# Minibinder variants against ceramide-1-phosphate transfer protein

Target, ceramide-1-phosphate transfer protein: MDDSETGFNLKVVLVSFKQCLDEKEEVLLDPYIASWKGLVRFLNSLGTIFSFISKDVVSKLRIMERLRGGPQSEHYRSLQAMVAHELSNRLVDLERRSHHPESGCRTVLRLHRALHWLQLFLEGLRTSPEDARTSALCADSYNASLAAYHPWVVRRAVTVAFCTLPTREVFLEAMNVGPPEQAVQMLGEALPFIQRVYNVSQKLYAEHSLLDLP

Starting minibinder, 66 residues: SEEEEFARLTNVQKLKRLIKLYREKHGGSSDYFDAQLAKAEAAGPKADEKALPVIITLAIWFFLQY

Computed backbone of the complex, before any changes:
Amino acid sequence: MDDSETGFNLKVVLVSFKQCLDEKEEVLLDPYIASWKGLVRFLNSLGTIFSFISKDVVSKLRIMERLRGGPQSEHYRSLQAMVAHELSNRLVDLERRSHHPESGCRTVLRLHRALHWLQLFLEGLRTSPEDARTSALCADSYNASLAAYHPWVVRRAVTVAFCTLPTREVFLEAMNVGPPEQAVQMLGEALPFIQRVYNVSQKLYAEHSLLDLP
Amino acid sequence: SEEEEFARLTNVQKLKRLIKLYREKHGGSSDYFDAQLAKAEAAGPKADEKALPVIITLAIWFFLQY
Repeated sequence: MDDSETGFNLKVVLVSFKQCLDEKEEVLLDPYIASWKGLVRFLNSLGTIFSFISKDVVSKLRIMERLRGGPQSEHYRSLQAMVAHELSNRLVDLERRSHHPESGCRTVLRLHRALHWLQLFLEGLRTSPEDARTSALCADSYNASLAAYHPWVVRRAVTVAFCTLPTREVFLEAMNVGPPEQAVQMLGEALPFIQRVYNVSQKLYAEHSLLDLP
Repeated sequence: SEEEEFARLTNVQKLKRLIKLYREKHGGSSDYFDAQLAKAEAAGPKADEKALPVIITLAIWFFLQY
């Protein structure tokens, strides 16, 4: 059953993040984009709210594809190369959005923050009791990640949107990996692949003071 | 506090605040959201009910903008 619809399942997507790190522990942009496209398919399966989020992710992935496929392609093979290139050539806005609103550094930072939120939300689904309210799980993960970057007005409005989410069981079933118990086991085995990519990217950005780009 | 003040606003008032923030953050046209606000206001006693789905749409639009 899980293979009858072209083989999509969330385990395949999460495990694919392993390929994002090369032998030098650099984060490779091509598999990063590919893995994120898998997450977009998952988000699109979860209803209107998550489809709006995935639409914004797609827009950011298109920016990264243009950079990776453009005249500076060699500098966009990895996040490490991208950071060195954009800083050395002053291709990133550091204080306010000005000349480089679509820099790779800024674009990846937004994806990086989204990945943190999604990782925490999936971990919340894994560790929560069967009767946990998904609005609370989603709000907790948001408050532990993205909320720090949002003004009060946005934070309050986002909380209202979370009250419309489906049940925990619906989320686990949407992962397309079997009954809820198998989805929980899968998340425990596969979430570390996302966590590793997130941690390497976080360290890179922190080392270059890029964690708060406008 | 500002959090308590915002919580006390009607949905129409919240939507006005979010549209203002949308213009400040992105600078592009807000015509769609202005039209949705006008439709909600024209609904009279149902104005707040009509504003709520627009609030949700806008909130999600901001989700990855920061």

The site on the target is mostly helical. Its hydrophobic surface includes Ile49, Phe52, Ile53, Trp117, Tyr142, Leu146 and much of the stretch from Trp152 to Phe162, with charges supplied by Asp56, Lys60 and several arginines. The binder meets it mainly through helix 4 and the C-terminal loop, with further contacts from helices 1 and 2.

All structures and binding changes here are computed by a model that evaluates predicted interfaces, and none is measured. Each step makes one replacement in the baseline, meaning the best design so far.

## Step 1: Y66L

The predicted effect of Y66L on binding is unfavorable. The binder's terminal Tyr66 lies against target Tyr149, His150 and Pro151 and makes backbone hydrogen bonds to Arg110 and Arg113. Leucine keeps only Pro151, and binder Leu64 loses its hydrogen bond to target Lys60. The broad ring probably helps seat the whole loop, and Tyr66 stays.

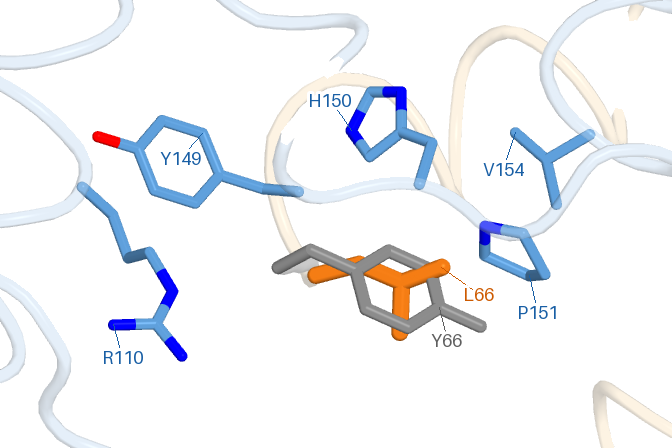
Y66L, with the old side chain in gray, the new one in orange, and target residues including Arg110, Tyr149, His150 and Pro151 in blue. The close-ups each come from a single predicted structure, whose polar contacts are dashed; only those that persist from model to model count as bonds in the text.

## Step 2: I60G

With I60G on the binder, modelled affinity increases greatly over the baseline. Ile60 in helix 4 rests on target Ile49, Phe52 and Ala161, whereas glycine only grazes Ile49, Phe52 and Ile53. Losing hydrophobic contact is normally costly, so the contacts alone do not explain the gain. Removing bulk may let the helix settle more comfortably. I60G is carried forward.

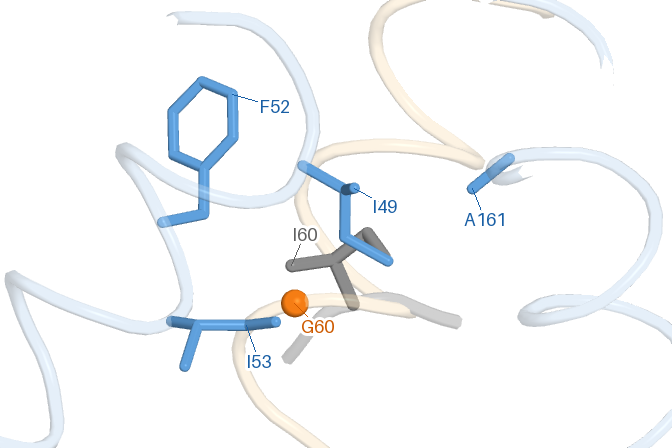
I60G beside target Ile49, Phe52, Ile53 and Ala161.

## Step 3: L64Q

The computed affinity conferred by L64Q trails the baseline by a wide margin. In the binder's terminal loop, Leu64 touches target Ala114 and makes a backbone hydrogen bond to Lys60. Glutamine loses both and lies against Asp56, suggesting that a polar amide cannot hold leucine's nonpolar seat. Leu64 is retained.

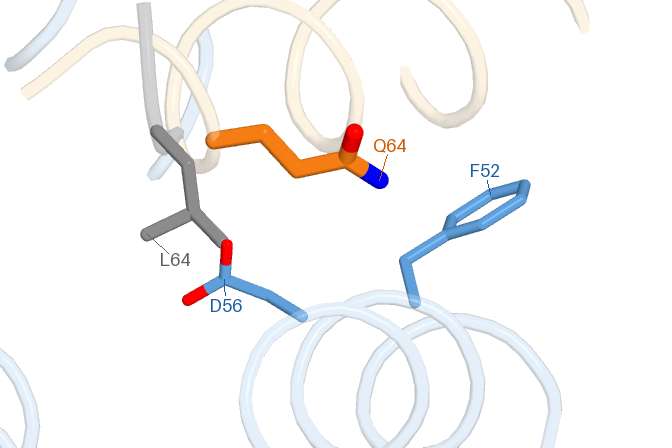
L64Q near target Phe52 and Asp56, with the old binder laid onto the new pose.

## Step 4: Q65I

If Q65I is introduced, binding is predicted to suffer. Binder Gln65, also in the loop, hydrogen-bonds to target Asp56. Isoleucine has no side-chain donor and gives up that bond, while backbone hydrogen bonds form to target Arg97 and Arg106. These apparently do not make up the loss, and the baseline stands.

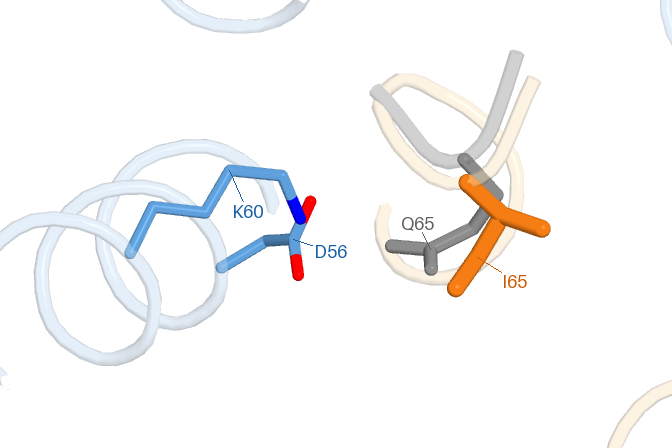
Q65I with target Asp56 and Lys60.

## Step 5: L21I

L21I keeps expected affinity for the target near baseline. Leu21 in binder helix 2 only brushes target Pro151 and Val154, and isoleucine contacts Val153. Trading similar hydrophobic side chains at the fringe of the interface seems to matter little, and the replacement is not kept.

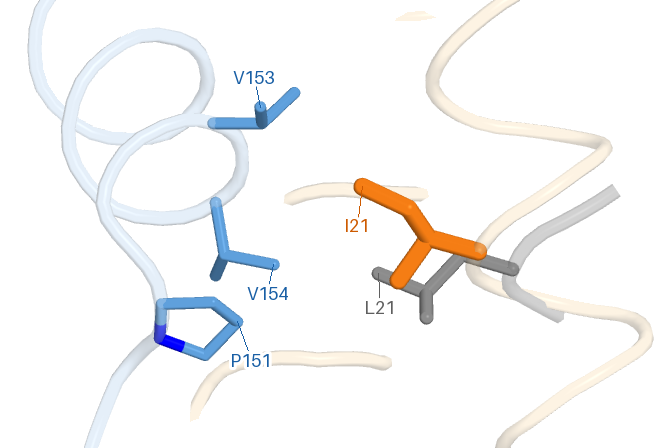
L21I near target Pro151, Val153 and Val154.

## Step 6: F63I

The modelled effect of F63I on binding is roughly neutral. Phe63 in binder helix 4 reaches into a pocket formed by target Ile53, Trp117, Tyr142, Leu146, Val158 and Phe162. Isoleucine touches only Ile53, His150 and Val158, but preserves the backbone hydrogen bond to His150. New packing by binder Ile55 and Leu64 may offset its shorter reach. The baseline keeps Phe63.

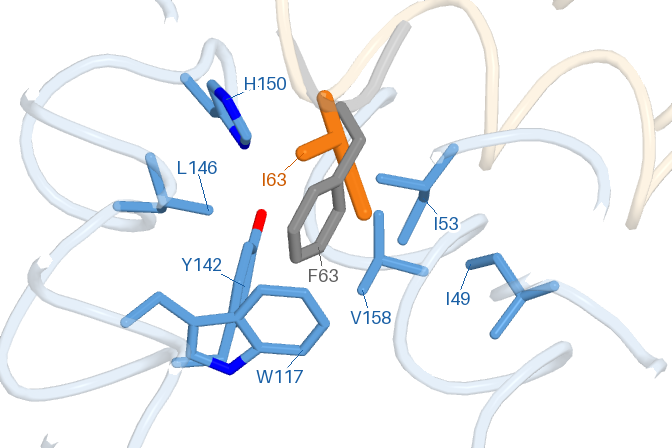
F63I among target Ile53, Trp117, Tyr142, Leu146, His150 and Val158.

## Step 7: F63K

With F63K on the binder, predicted affinity falls far below the baseline. Lysine gives up the same pocket contacts as isoleucine and has the same target partners, Ile53, His150 and Val158. The difference therefore probably lies in chemistry, since burying a charged amine among nonpolar residues is expensive. The replacement is dropped.

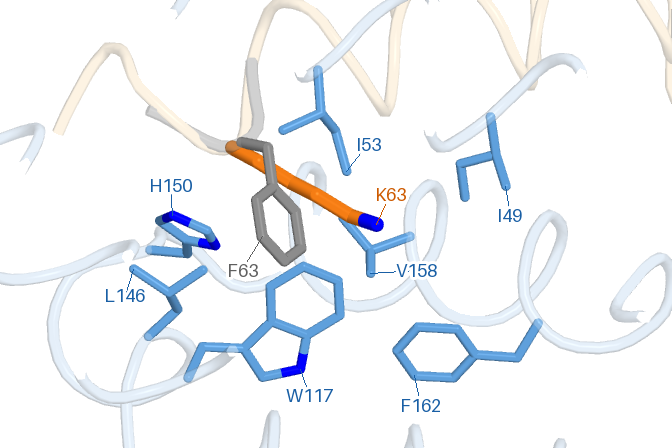
F63K among target Ile53, Trp117, Leu146, His150, Val158 and Phe162.

## Step 8: T57Y

The affinity computed for T57Y about equals that of the baseline. Thr57 in binder helix 4 leans on target Phe52, and tyrosine does the same. The larger ring finds no additional packing partner, and it is not adopted.

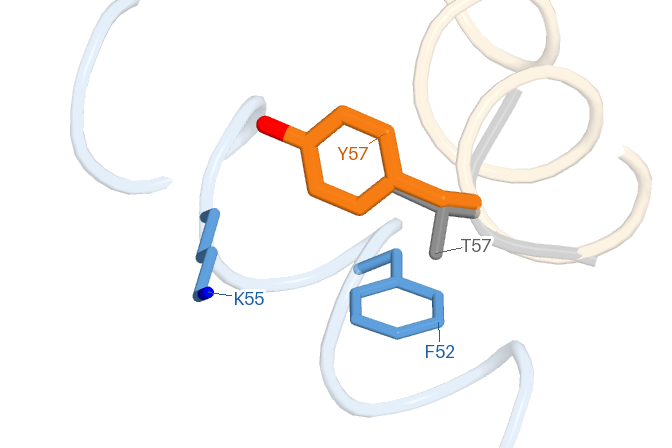
T57Y beside target Phe52 and Lys55.

## Step 9: F6E

If F6E is introduced, little change in binding is expected. Phe6 in binder helix 1 covers target Trp152, Val153 and Arg156. Glutamate loses Val153 but adds a salt bridge to Arg156. Nearby, binder Glu2 pairs with target Arg155, and binder Glu5 and Leu9 reach target Trp152, while binder Glu3 loses its packing. These trades appear to cancel, and the baseline is unchanged.

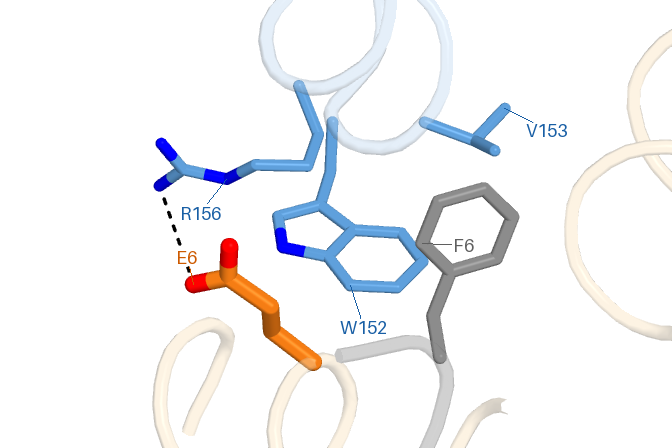
F6E with target Trp152, Val153 and Arg156.

## Step 10: T57E

Relative to the baseline, T57E raises predicted affinity for the target. Glutamate sits against target Phe52 just as threonine does, and binder Leu64 gains a contact with target Leu146. No new salt bridge appears, so the benefit may be indirect, through better seating of the loop. T57E joins I60G in the baseline.

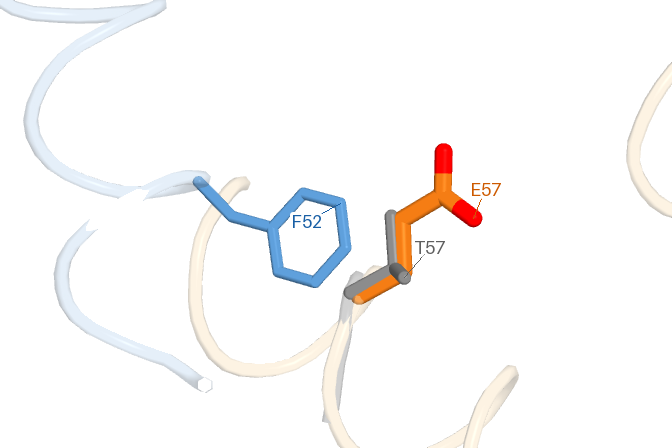
T57E beside target Phe52.

## Step 11: F63N

The computed effect of F63N on binding is strongly unfavorable. Asparagine exchanges the ring's hydrophobic contacts for hydrogen bonds to target Asp56 and His150. Binder Leu64 also loses its hold on target Lys60, Ala114 and Leu146. A small polar group seems to leave the pocket unfilled and unsettle the loop, so Phe63 remains.

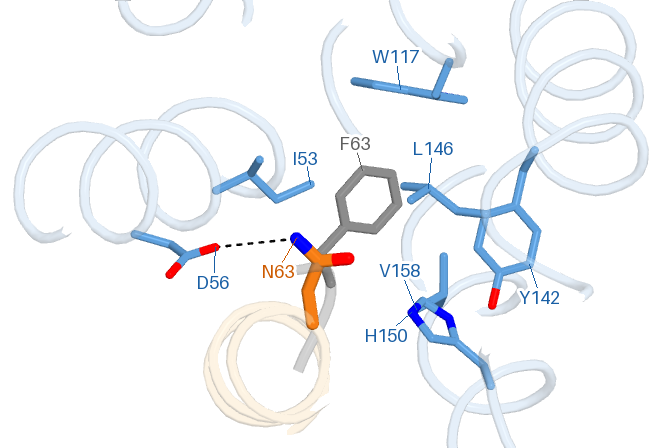
F63N among target Ile53, Asp56, Trp117, Tyr142, Leu146 and His150.

## Step 12: F63Y

With F63Y on the binder, modelled affinity drops sharply from the baseline. Unlike phenylalanine, tyrosine misses target Trp117, Tyr142, Leu146 and Val158, lying against Phe52, Ile53, Asp56 and His150. The pocket probably cannot accommodate the added hydroxyl, which would push the ring elsewhere. The replacement is set aside.

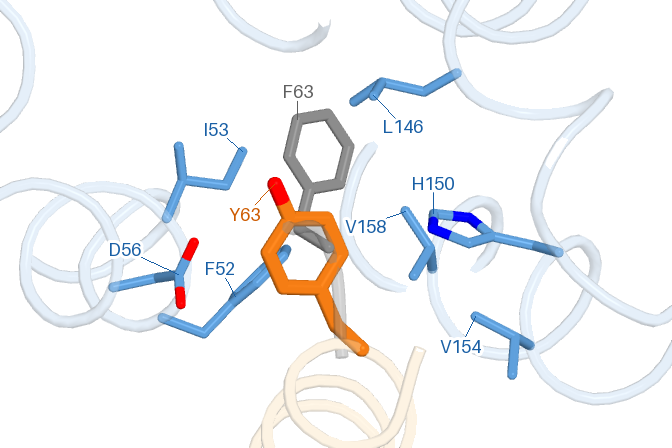
F63Y among target Phe52, Ile53, Asp56, Leu146 and His150.

## Step 13: Q65K

The expected affinity conferred by Q65K roughly matches the baseline. The hydrogen bond from binder Gln65 to target Asp56 becomes a salt bridge, but the new positive charge also sits close to target Lys60. Attraction and repulsion plausibly balance, and Gln65 stays.

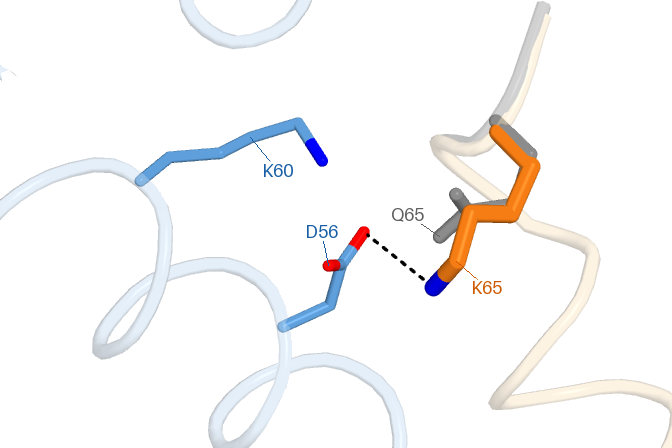
Q65K with target Asp56 and Lys60.

## Step 14: F6V

If F6V is introduced, the prediction is improved binding. Valine keeps phenylalanine's contacts with target Trp152, Val153 and Arg156, and binder Leu18 now also reaches target Val154. A compact hydrophobic side chain may let the neighboring helix fit more closely. F6V is carried forward with I60G and T57E.

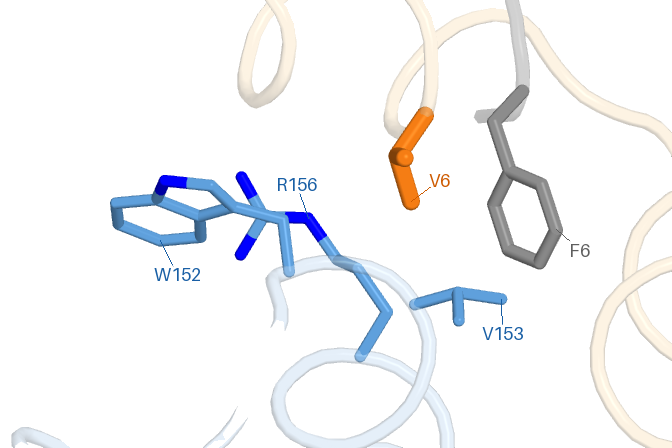
F6V with target Trp152, Val153 and Arg156.

## Step 15: K25R

K25R leaves computed affinity at about the baseline level. Lys25 in binder helix 2 scarcely reaches target Arg97. Arginine gains a backbone hydrogen bond to that residue, but brings its charge near target Arg97, Arg106 and Arg110. Repulsion may cancel the new bond, and Lys25 is kept.

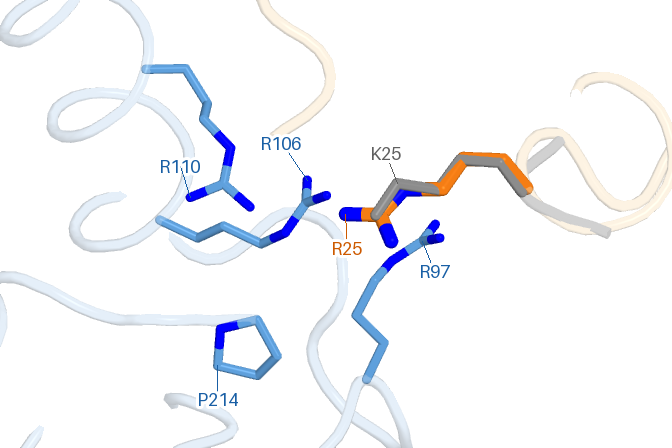
K25R near target Arg97, Arg106, Arg110 and Pro214.

## Step 16: A59L

The predicted effect of A59L on binding is highly unfavorable. Ala59 in binder helix 4 faces target Ala157 and Val158, as does leucine. Around it, however, binder Leu18, Ile56 and Phe63 lose contact with target Ala157, Ile49 and Phe162, respectively. The extra bulk probably wedges the surfaces apart, outweighing new backbone hydrogen bonds from binder Gln65. Ala59 stays.

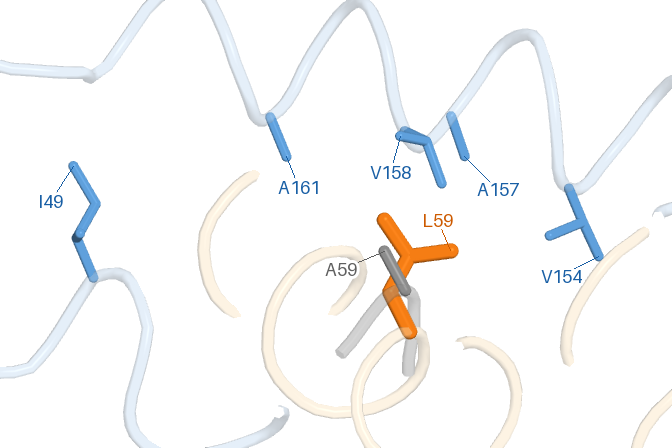
A59L facing target Ile49, Val154, Ala157, Val158 and Ala161.

## Step 17: Y66V

With Y66V on the binder, modelled affinity decreases relative to the baseline. Valine touches only target His150, giving up Tyr149, Pro151 and the backbone hydrogen bonds to Arg110 and Arg113. As with leucine, a smaller aliphatic group seems unable to span this surface, and Tyr66 is retained.

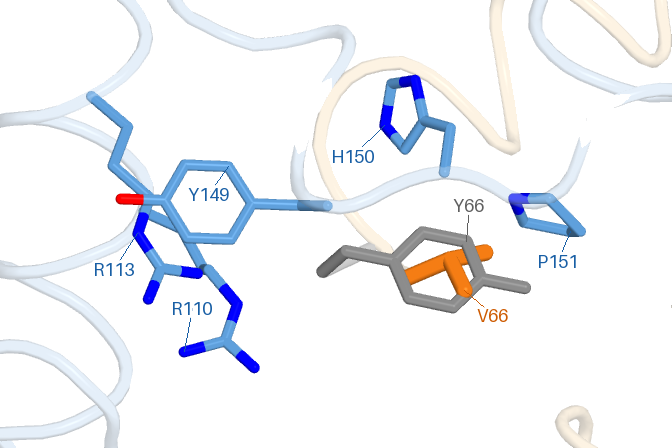
Y66V with target Arg110, Arg113, Tyr149, His150 and Pro151.

## The design with F6V, T57E and I60G

The top-ranked variant in the series: SEEEEVARLTNVQKLKRLIKLYREKHGGSSDYFDAQLAKAEAAGPKADEKALPVIIELAGWFFLQY

It carries F6V, T57E and I60G and is predicted to bind far better than the starting design, with a confidently modelled interface.

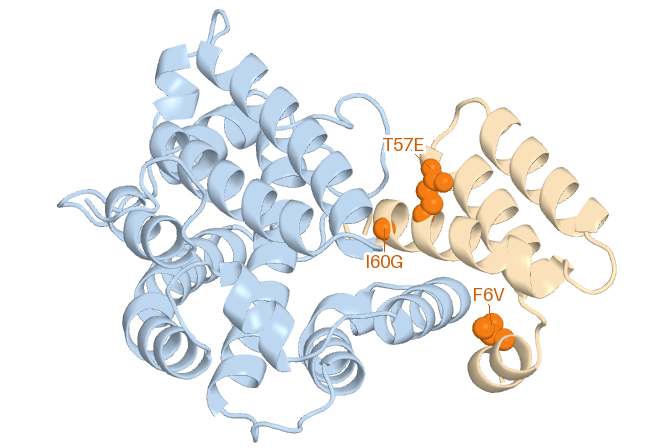
The whole final complex, with the target in pale blue, the binder in pale orange, and the replacements F6V, T57E and I60G as orange spheres.

## What the target wants from a binder

The predictions favor a nonpolar side chain at binder position 63, directed toward the pocket around target Ile53, Trp117 and Val158. Phenylalanine and isoleucine fare about equally, while lysine, asparagine and even tyrosine are heavily penalized. Nearby on helix 4, small residues are preferred: alanine far outranks leucine at 59, and glycine far outranks isoleucine at 60.

In the binder's terminal loop, the predictions favor Leu64 against target Ala114 and Leu146, a polar partner for target Asp56 at position 65, and Tyr66 across target Tyr149, His150 and Pro151. At the edges of the interface, they prefer valine at binder position 6 and glutamate at 57, although the contacts only hint at why.

The main things to avoid are polar groups at binder positions 63 and 64, bulk at 59 and 60, and smaller aliphatic residues at 66. Extra polar bonds bring no predicted gain in the variants that also place positive charge beside target Lys60 or the Arg97, Arg106 and Arg110 cluster.